Changing an antibody Fv against sulfurtransferase TusB

The target is sulfurtransferase TusB from unclassified Nitrospirota: MIVMIKSAPDTTDGALGLNLATQSGADLVLMQNGVYFAQKNRLGTFSGNVYVMDDDKRLRGLKDSDLDERAKIIDYDKLTDIITGGKKVTGMF

The starting Fv, with each chain numbered sequentially: VH: QVQLQQSGAELVKPGASVKISCKASGVDSRILFINWVKQRPGKGLEWIGQILVYKGKTNYNGKFKGKATLTADKSSSTAYMQLSSLSSEDSAVYFCARDPYFDFDGAMAYWGQGTSVTVSS VL: DIQMTQTTSSLSASLGDRVTISCRASQDVENFLNWYQQKPDGTVKLLIYYASFLASGVPSRFSGSGSGTDYSLTISNLEQEDIATYFCQQSWYYPYTFGGGTKLEIK

Structure prediction before any mutation:
């Protein structure tokens, strides 16, 4: 499963998305304010793949050195490959 | 604010075809799925299929293969559904529906106003 | 195809009541279960997604519960604006499928 998070870590929706991803063993796609989850020490016990939208990261002034080492920076072409790759996706977070 | 604007009501004869449109506005459409849903009076809701507007990829309910054809124009963020070989069973309201950025779990957060298609002899 | 069953086709209740609408899937849908409201004028709105998550702008008197094959929508403190038909829908497997709907009336 893939969980897409658009909400910041300090929001109810963002926290719910991370909890779902952790409990379901999902991969994360971080978009908009959700890219702040890719900062160090934001993911807790989550252990899946972490994908970060480059445009959203750059817009928010995050440098690559600010990110968790698991973070994989992606563009929209890579995003469409991930979301059409056969895993279920939920993105209302 | 996300809005889906559908084309107007259609009155058509049996055997003809009709093409209805759904224009998305207020959102970046690069990862936009548009779903199509049929509602006949008293029959509830039926999912017809979906299209990824940016790449034109489609998924159909097999029940509607050969009846419905989904296309899109990514430059205008507009999805189209063509219904062919119309019969009285095709008389319904047809909705388009989407999520704000994308949603492959099929939760349809935003709905168009519906397009009434009436097939009469 | 996954069949979605709403055994109650219509329901009457009073303002301020608490009602529960049931939905059963023919197989496990892994919480990929959504609830919609259709007003008498035909407009459709998402209420609940992923079995229990409240959609943006939906009043907290709406709640979803369930897992596996059995799901419920609960509406607390009924208001006049809640006159509508309620549909469940699964999004676990293609084709997506809807329940037959439950029409709610205020007496």

Every structure and binding outcome described here is computed rather than measured.

We begin with light-chain A51S, using the starting design as the reference. A51 sits in CDR-L2 and has no lasting contact with the target. In the prediction, the change seems to do nothing. The serine does not engage the target either, and the alanine stays.

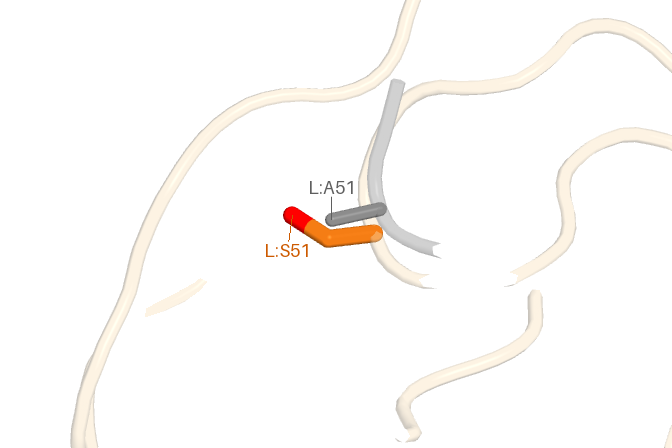
Light-chain A51S, old side chain gray and new orange; target residues, blue in close-ups, are too distant to appear here. Only one of the repeated predictions is pictured each time, with dashes for its possible hydrogen bonds; only those that persist from model to model count as bonds in the text.

The next mutant combines heavy-chain D103G with light-chain F53L/S91F. D103 in CDR-H3 grazes target V89 through M92, F53 lies against target F93, and the S91 backbone hydrogen-bonds to target K88. According to the prediction, this mutant binds about as well as the reference, and it is set aside. Glycine gives up the faint contacts, leucine still meets F93, and the K88 bond survives, while heavy-chain F104 picks up target M4. Probably little is lost because leucine remains hydrophobic and a backbone bond can outlast a change of side chain.

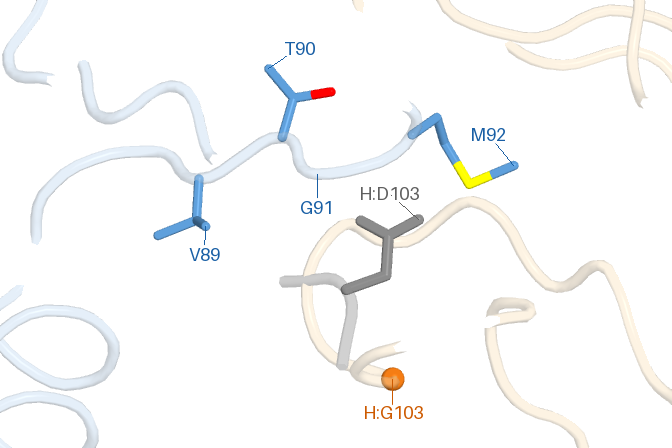
Heavy-chain D103G beside target V89, T90, G91 and M92.

Heavy-chain A107D puts a charge at a CDR-H3 position with no regular target contact. Due to A107D, the modelled interaction is reinforced, and this mutant becomes the reference. The aspartate itself stays off the target. However, heavy-chain F33 now meets target I83, and heavy-chain Y101 rests on target T90 and makes a backbone-to-backbone hydrogen bond with G91. Heavy-chain I31 loses target L79, and heavy-chain K55 loses its hydrogen bond to target T80. The benefit looks indirect, perhaps through the way CDR-H3 is seated.

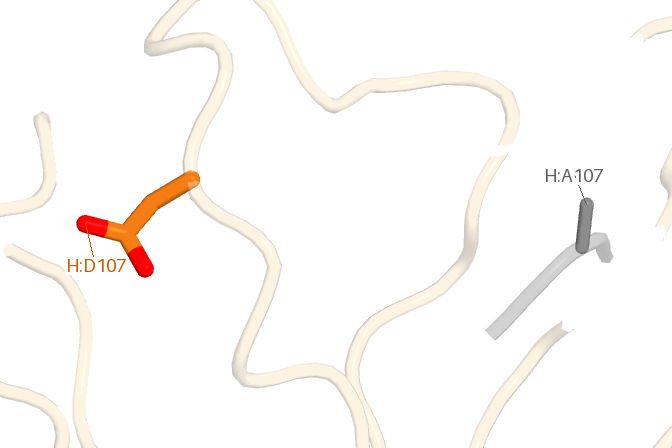
Heavy-chain A107D, with the old binder laid onto the new pose and no target residue near enough to draw.

Heavy-chain P100G comes together with light-chain Y49I/W92D. P100 in CDR-H3 brushes target M92, the framework residue Y49 leans on that same methionine, and W92 in CDR-L3 lies along target K88. These changes seem to hurt predicted binding and are dropped. The pose moves: G100 leaves M92, I49 scarcely reaches it, and heavy-chain Y101 loses target T90 and G91. New polar contacts, including salt bridges from light-chain D92 to target K88 and heavy-chain K55 to target D81, do not compensate. A floppier loop or poorer cover for M92 could be responsible.

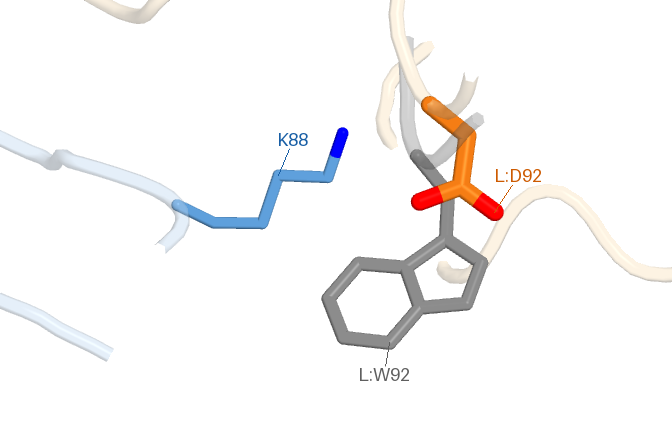
Light-chain W92D beside target K88.

Now take heavy-chain F33N/Y101S with light-chain F32N. F33 in CDR-H1 contacts target I83, Y101 holds target T90 and G91, and F32 in CDR-L1 covers target M1, K88 and V89. The prediction has this mutant binding far worse than the reference, so it is discarded. It cannot be placed reliably on the target, leaving no new contacts to read. Trading these aromatic rings for small polar groups plausibly removes too much packing surface, though no single change can be blamed.

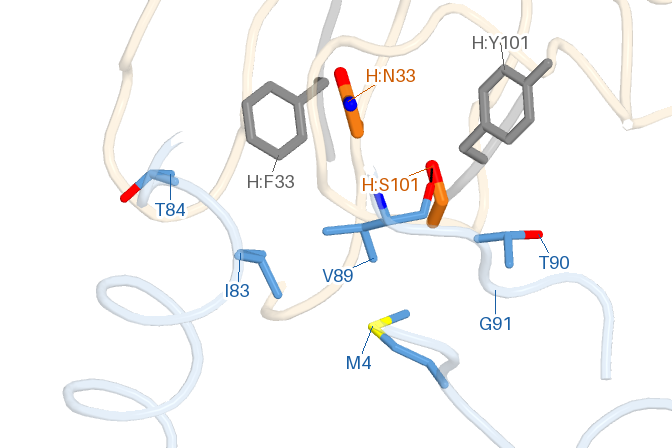
Heavy-chain Y101S and F33N with target M4, I83, T84, V89, T90 and G91.

Light-chain S91A removes the hydroxyl from a CDR-L3 residue whose backbone bonds to target K88. With S91A, the computed interaction is essentially undisturbed, and the reference stands. Alanine makes the same bond, as phenylalanine did earlier, which suggests that the main chain does the work here.

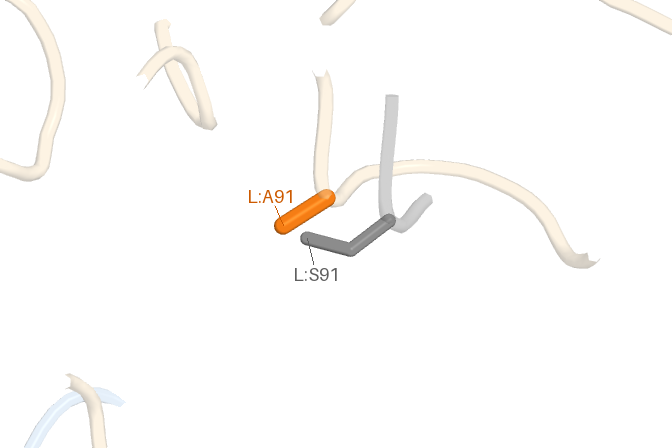
Light-chain S91A, with no target residue near enough to draw.

Heavy-chain A109D adds an aspartate at another CDR-H3 position lacking a persistent target contact. The change seems to make little difference to predicted binding and is not kept. D109 just reaches target M92, heavy-chain F102 gains target M31, and the light-chain W92 backbone bonds to target K88. Meanwhile heavy-chain Y101 loses target T90 and G91, and heavy-chain K57 loses target T84. Gains and losses may simply cancel.

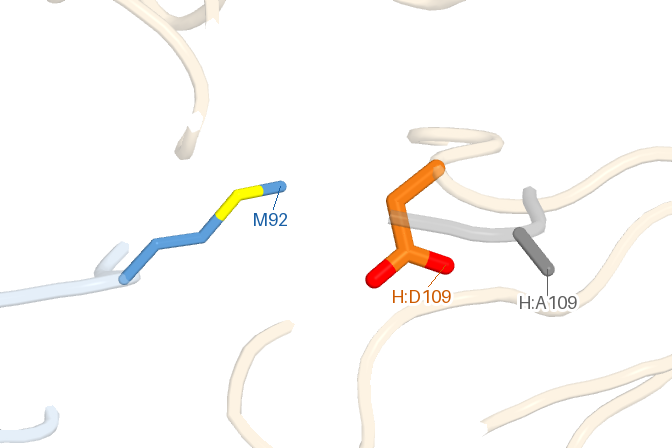
Heavy-chain A109D near target M92, with the old binder laid onto the new pose.

Heavy-chain K55Y replaces a CDR-H2 lysine that, in the reference, forms a salt bridge with target D77 and lies against T80. According to the prediction, the K55Y mutant binds worse, so lysine stays. Tyrosine keeps the T80 contact but has no positive charge to offer D77. Heavy-chain I31 gains target L79 and I83, while light-chain Y96 loses a hydrogen bond to target K88. The missing charge pair is the simplest explanation.

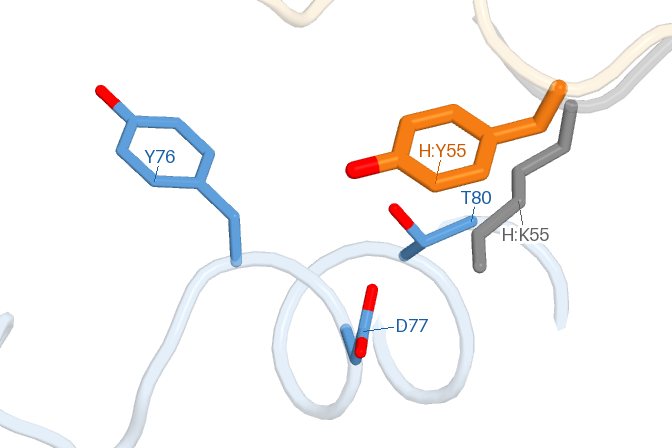
Heavy-chain K55Y with target Y76, D77 and T80.

Heavy-chain F102I/Y110F is paired with light-chain F32L. In CDR-H3, F102 sits among target M4, I83 and V89, and Y110 skims target M92; F32 covers target M1, K88 and V89. Due to these changes, the modelled interaction is severely undermined, and the reference is retained. No dependable pose emerges. Isoleucine and leucine are still hydrophobic, so ring size and shape may matter at one or both sites, although Y110F cannot be excluded.

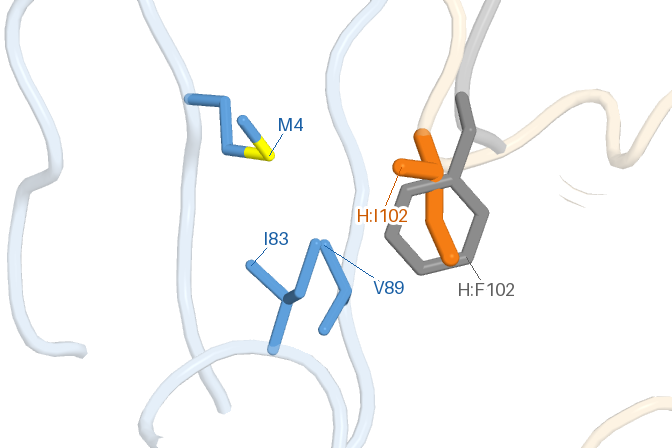
Heavy-chain F102I with target M4, I83 and V89.

Light-chain F32Y adds a hydroxyl to that ring over target M1, K88 and V89. The change seems to leave predicted binding where it was and is not adopted. Tyrosine stays on K88 and hydrogen-bonds to target T90, but gives up M1 and V89. Other contacts appear, including a hydrogen bond from heavy-chain Y54 to target D77. This looks like an even exchange of packing for polar contacts, with the ring preserved.

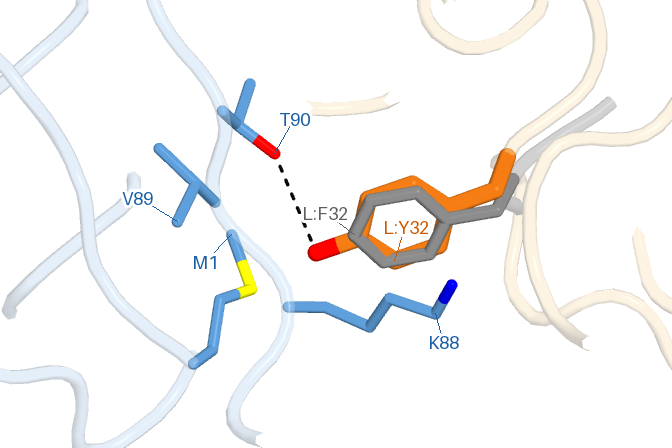
Light-chain F32Y with target M1, K88, V89 and T90.

Light-chain A51S returns, now on the reference carrying heavy-chain A107D, where A51 still has no stable target contact. This mutant is predicted to bind better and becomes the reference. Serine again stays off the target. Heavy-chain Y54 bonds to target D77 and heavy-chain F104 meets target M92, while the bonds from heavy-chain Y101 to target G91 and light-chain Y96 to target K88 disappear. These contacts do not clearly explain the gain, and the earlier neutral result suggests that it depends on the background.

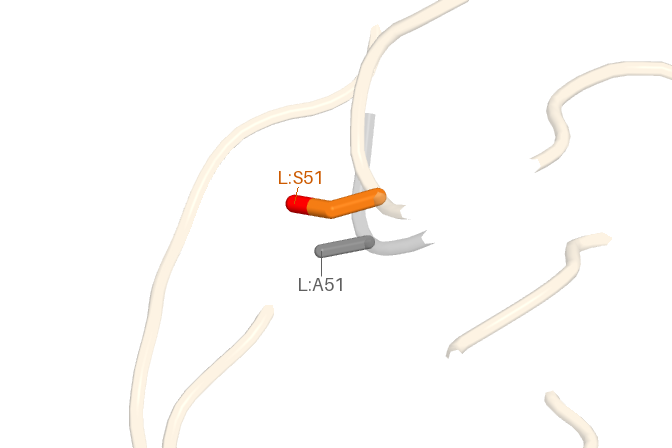
Light-chain A51S, with no target residue within drawing distance.

Next comes heavy-chain D28I/L52F/G56S. D28 in CDR-H1 hydrogen-bonds to target Y76; in CDR-H2, L52 touches target T80 and G56 has no consistent partner. Due to these changes, the computed interaction is strengthened, and all three pass into the reference. F52 spans target T80, I83 and T84, whereas I28 and S56 make no lasting contact. The heavy-chain R30 backbone now bonds to target Y76, and heavy-chain Y101 regains its bond to target G91, although the contacts gained with A51S vanish. A larger ring covering more of the target helix is an attractive explanation, but L52F is not tested alone.

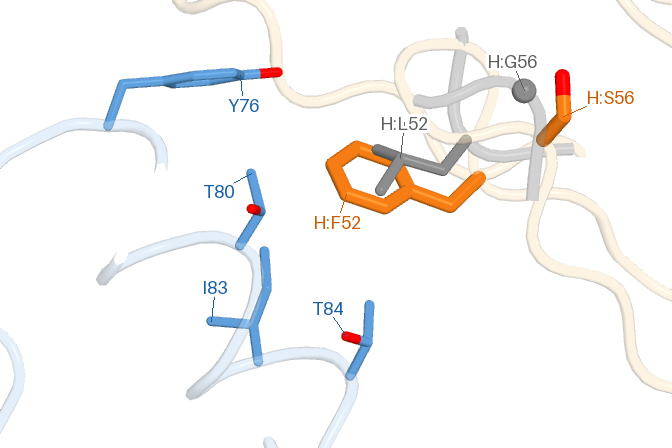
Heavy-chain L52F and G56S with target Y76, T80, I83 and T84.

Light-chain W92D now appears by itself, replacing the tryptophan that lies along target K88. In the model, the change seems to have no real effect, and tryptophan is kept. Aspartate only grazes K88, with no salt bridge this time. The indole therefore looks dispensable here, which hints that the earlier loss involving W92D came from its companion changes or from the combination.

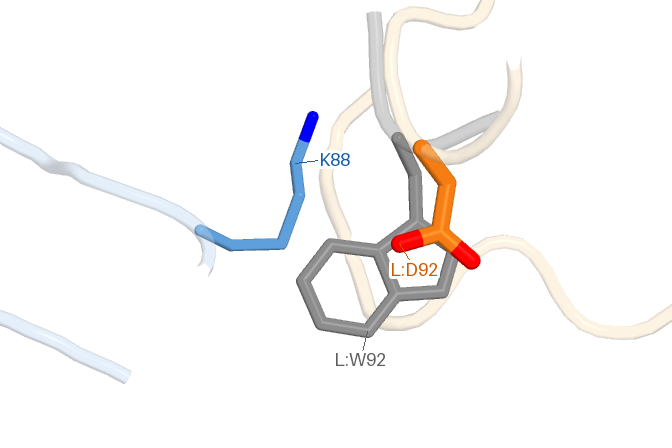
Light-chain W92D next to target K88.

Heavy-chain F52N/F102Q is combined with light-chain W92Q. F52 covers target T80, I83 and T84, F102 contacts target M4, I83 and V89, and W92 rests on target K88. According to the prediction, this mutant binds worse than the reference, and it is dropped. The antibody settles differently: N52 hardly reaches T80, Q102 exchanges its hydrophobic contacts for a hydrogen bond to the target G91 backbone, and Q92 still lies on K88. The heavy-chain amides are the likelier culprits, being poor partners for a largely nonpolar surface.

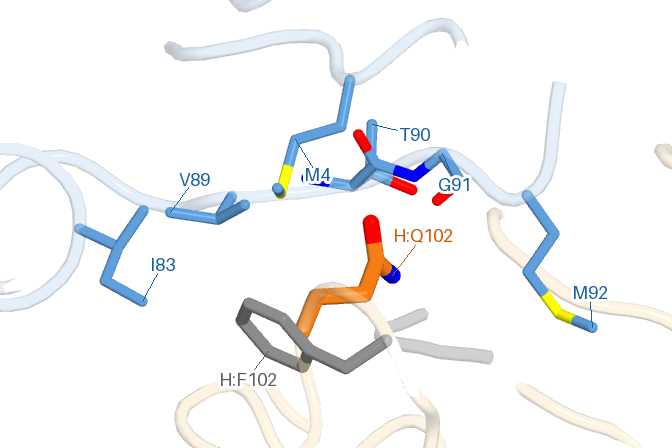
Heavy-chain F102Q with target M4, I83 and V89 through M92.

Heavy-chain F102A cuts the ring that meets target M4, I83 and V89 back to a methyl group. Due to F102A, the predicted interaction is greatly weakened, so phenylalanine stays. Alanine holds no target contact. Heavy-chain I31 moves from target M31 to L79 and I83, while heavy-chain F52 loses I83 and heavy-chain K57 loses its bond to the target T84 backbone. This single change points to F102 as a hydrophobic anchor, consistent with the poorer mutants carrying isoleucine or glutamine there.

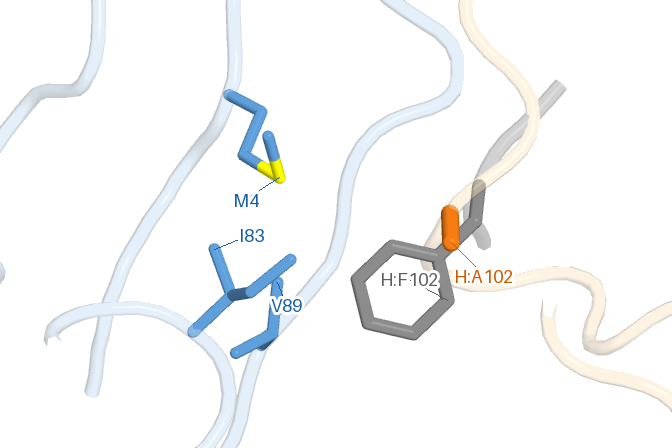
Heavy-chain F102A with target M4, I83 and V89.

Heavy-chain F104Y accompanies light-chain Y49W/F53Y. F104 in CDR-H3 nestles against target M4, K6, M31 and G91, with a backbone bond to Q32, while Y49 contacts target M92 and F53 target F93. The changes seem to harm modelled binding and are not carried forward. Y104 touches just M31 and M92, W49 switches to G91 and F93, and Y53 remains on F93. Heavy-chain K55 also loses its salt bridge to target D77. The bulkier rings may fit less well, but their effects cannot be separated.

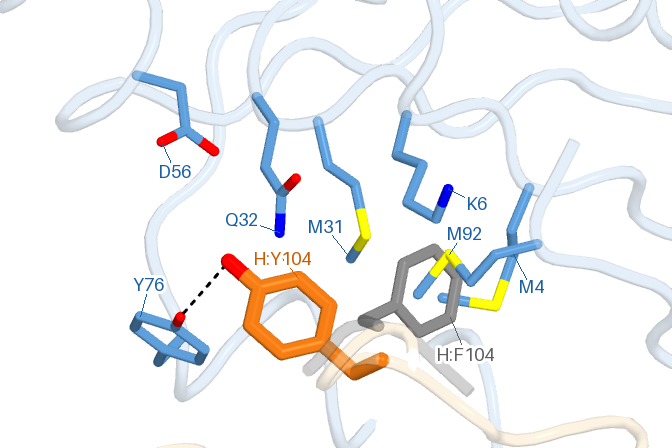
Heavy-chain F104Y with target residues including M4, K6, M31, Q32 and M92.

Heavy-chain Y101F removes the hydroxyl from the tyrosine that rests on target T90 and pairs its backbone with that of G91. The Y101F mutant is predicted to bind far worse than the reference and is rejected. Phenylalanine touches G91 but loses both the T90 contact and the backbone bond. Despite some new packing elsewhere, heavy-chain F52, K55 and F104 lose target I83, D77 and K6, respectively. The hydroxyl may help position the loop, but it has no evident target partner in the reference, so the contacts do not fully explain so large a loss.

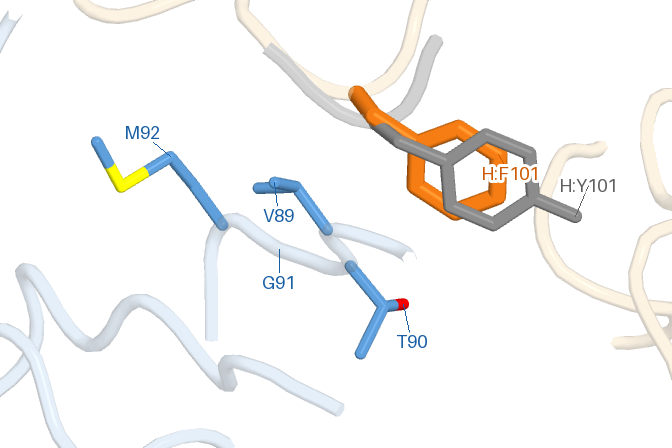
Heavy-chain Y101F with target V89, T90, G91 and M92.

The best design carries heavy-chain D28I/L52F/G56S/A107D and light-chain A51S. It is predicted to bind far better than the starting design, with moderate confidence in the modelled interface.

Its sequence is: VH: QVQLQQSGAELVKPGASVKISCKASGVISRILFINWVKQRPGKGLEWIGQIFVYKSKTNYNGKFKGKATLTADKSSSTAYMQLSSLSSEDSAVYFCARDPYFDFDGDMAYWGQGTSVTVSS VL: DIQMTQTTSSLSASLGDRVTISCRASQDVENFLNWYQQKPDGTVKLLIYYSSFLASGVPSRFSGSGSGTDYSLTISNLEQEDIATYFCQQSWYYPYTFGGGTKLEIK

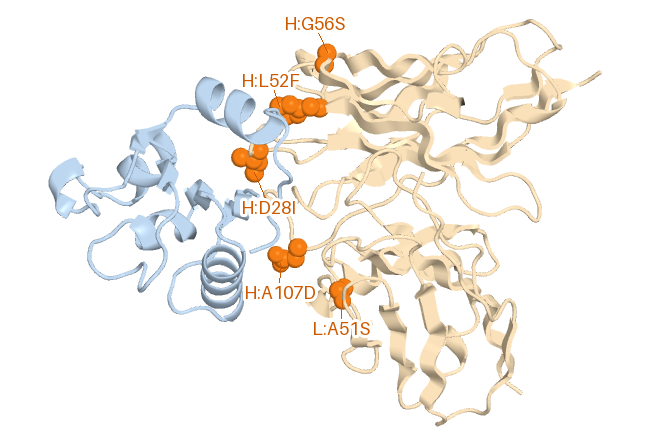
The final complex, target pale blue and binder pale orange, with side chains that differ from the start as orange spheres.

For this target, the predictions favor an aromatic heavy-chain CDR-H3: F102 on the hydrophobic patch of target M4, I83 and V89, and tyrosine rather than phenylalanine at 101, beside target T90 and G91. Less directly, they support heavy-chain F104 against target M4 and M31. Along the target helix, they favor heavy-chain F33 and F52 over I83 and T84, and a positive heavy-chain K55 facing D77. Heavy-chain D107 and, in its presence, light-chain S51 appear to help without steady contact.

On the light chain, the predictions favor keeping a ring at 32 near target K88 and tyrosine at 49 against target M92, though losses at both come only from combined changes. Light-chain 91 and 92 are more forgiving. The changes to avoid are shrinking the central rings or swapping them for small polar groups, stripping the hydroxyl from heavy-chain Y101, and giving up the charge opposite target D77.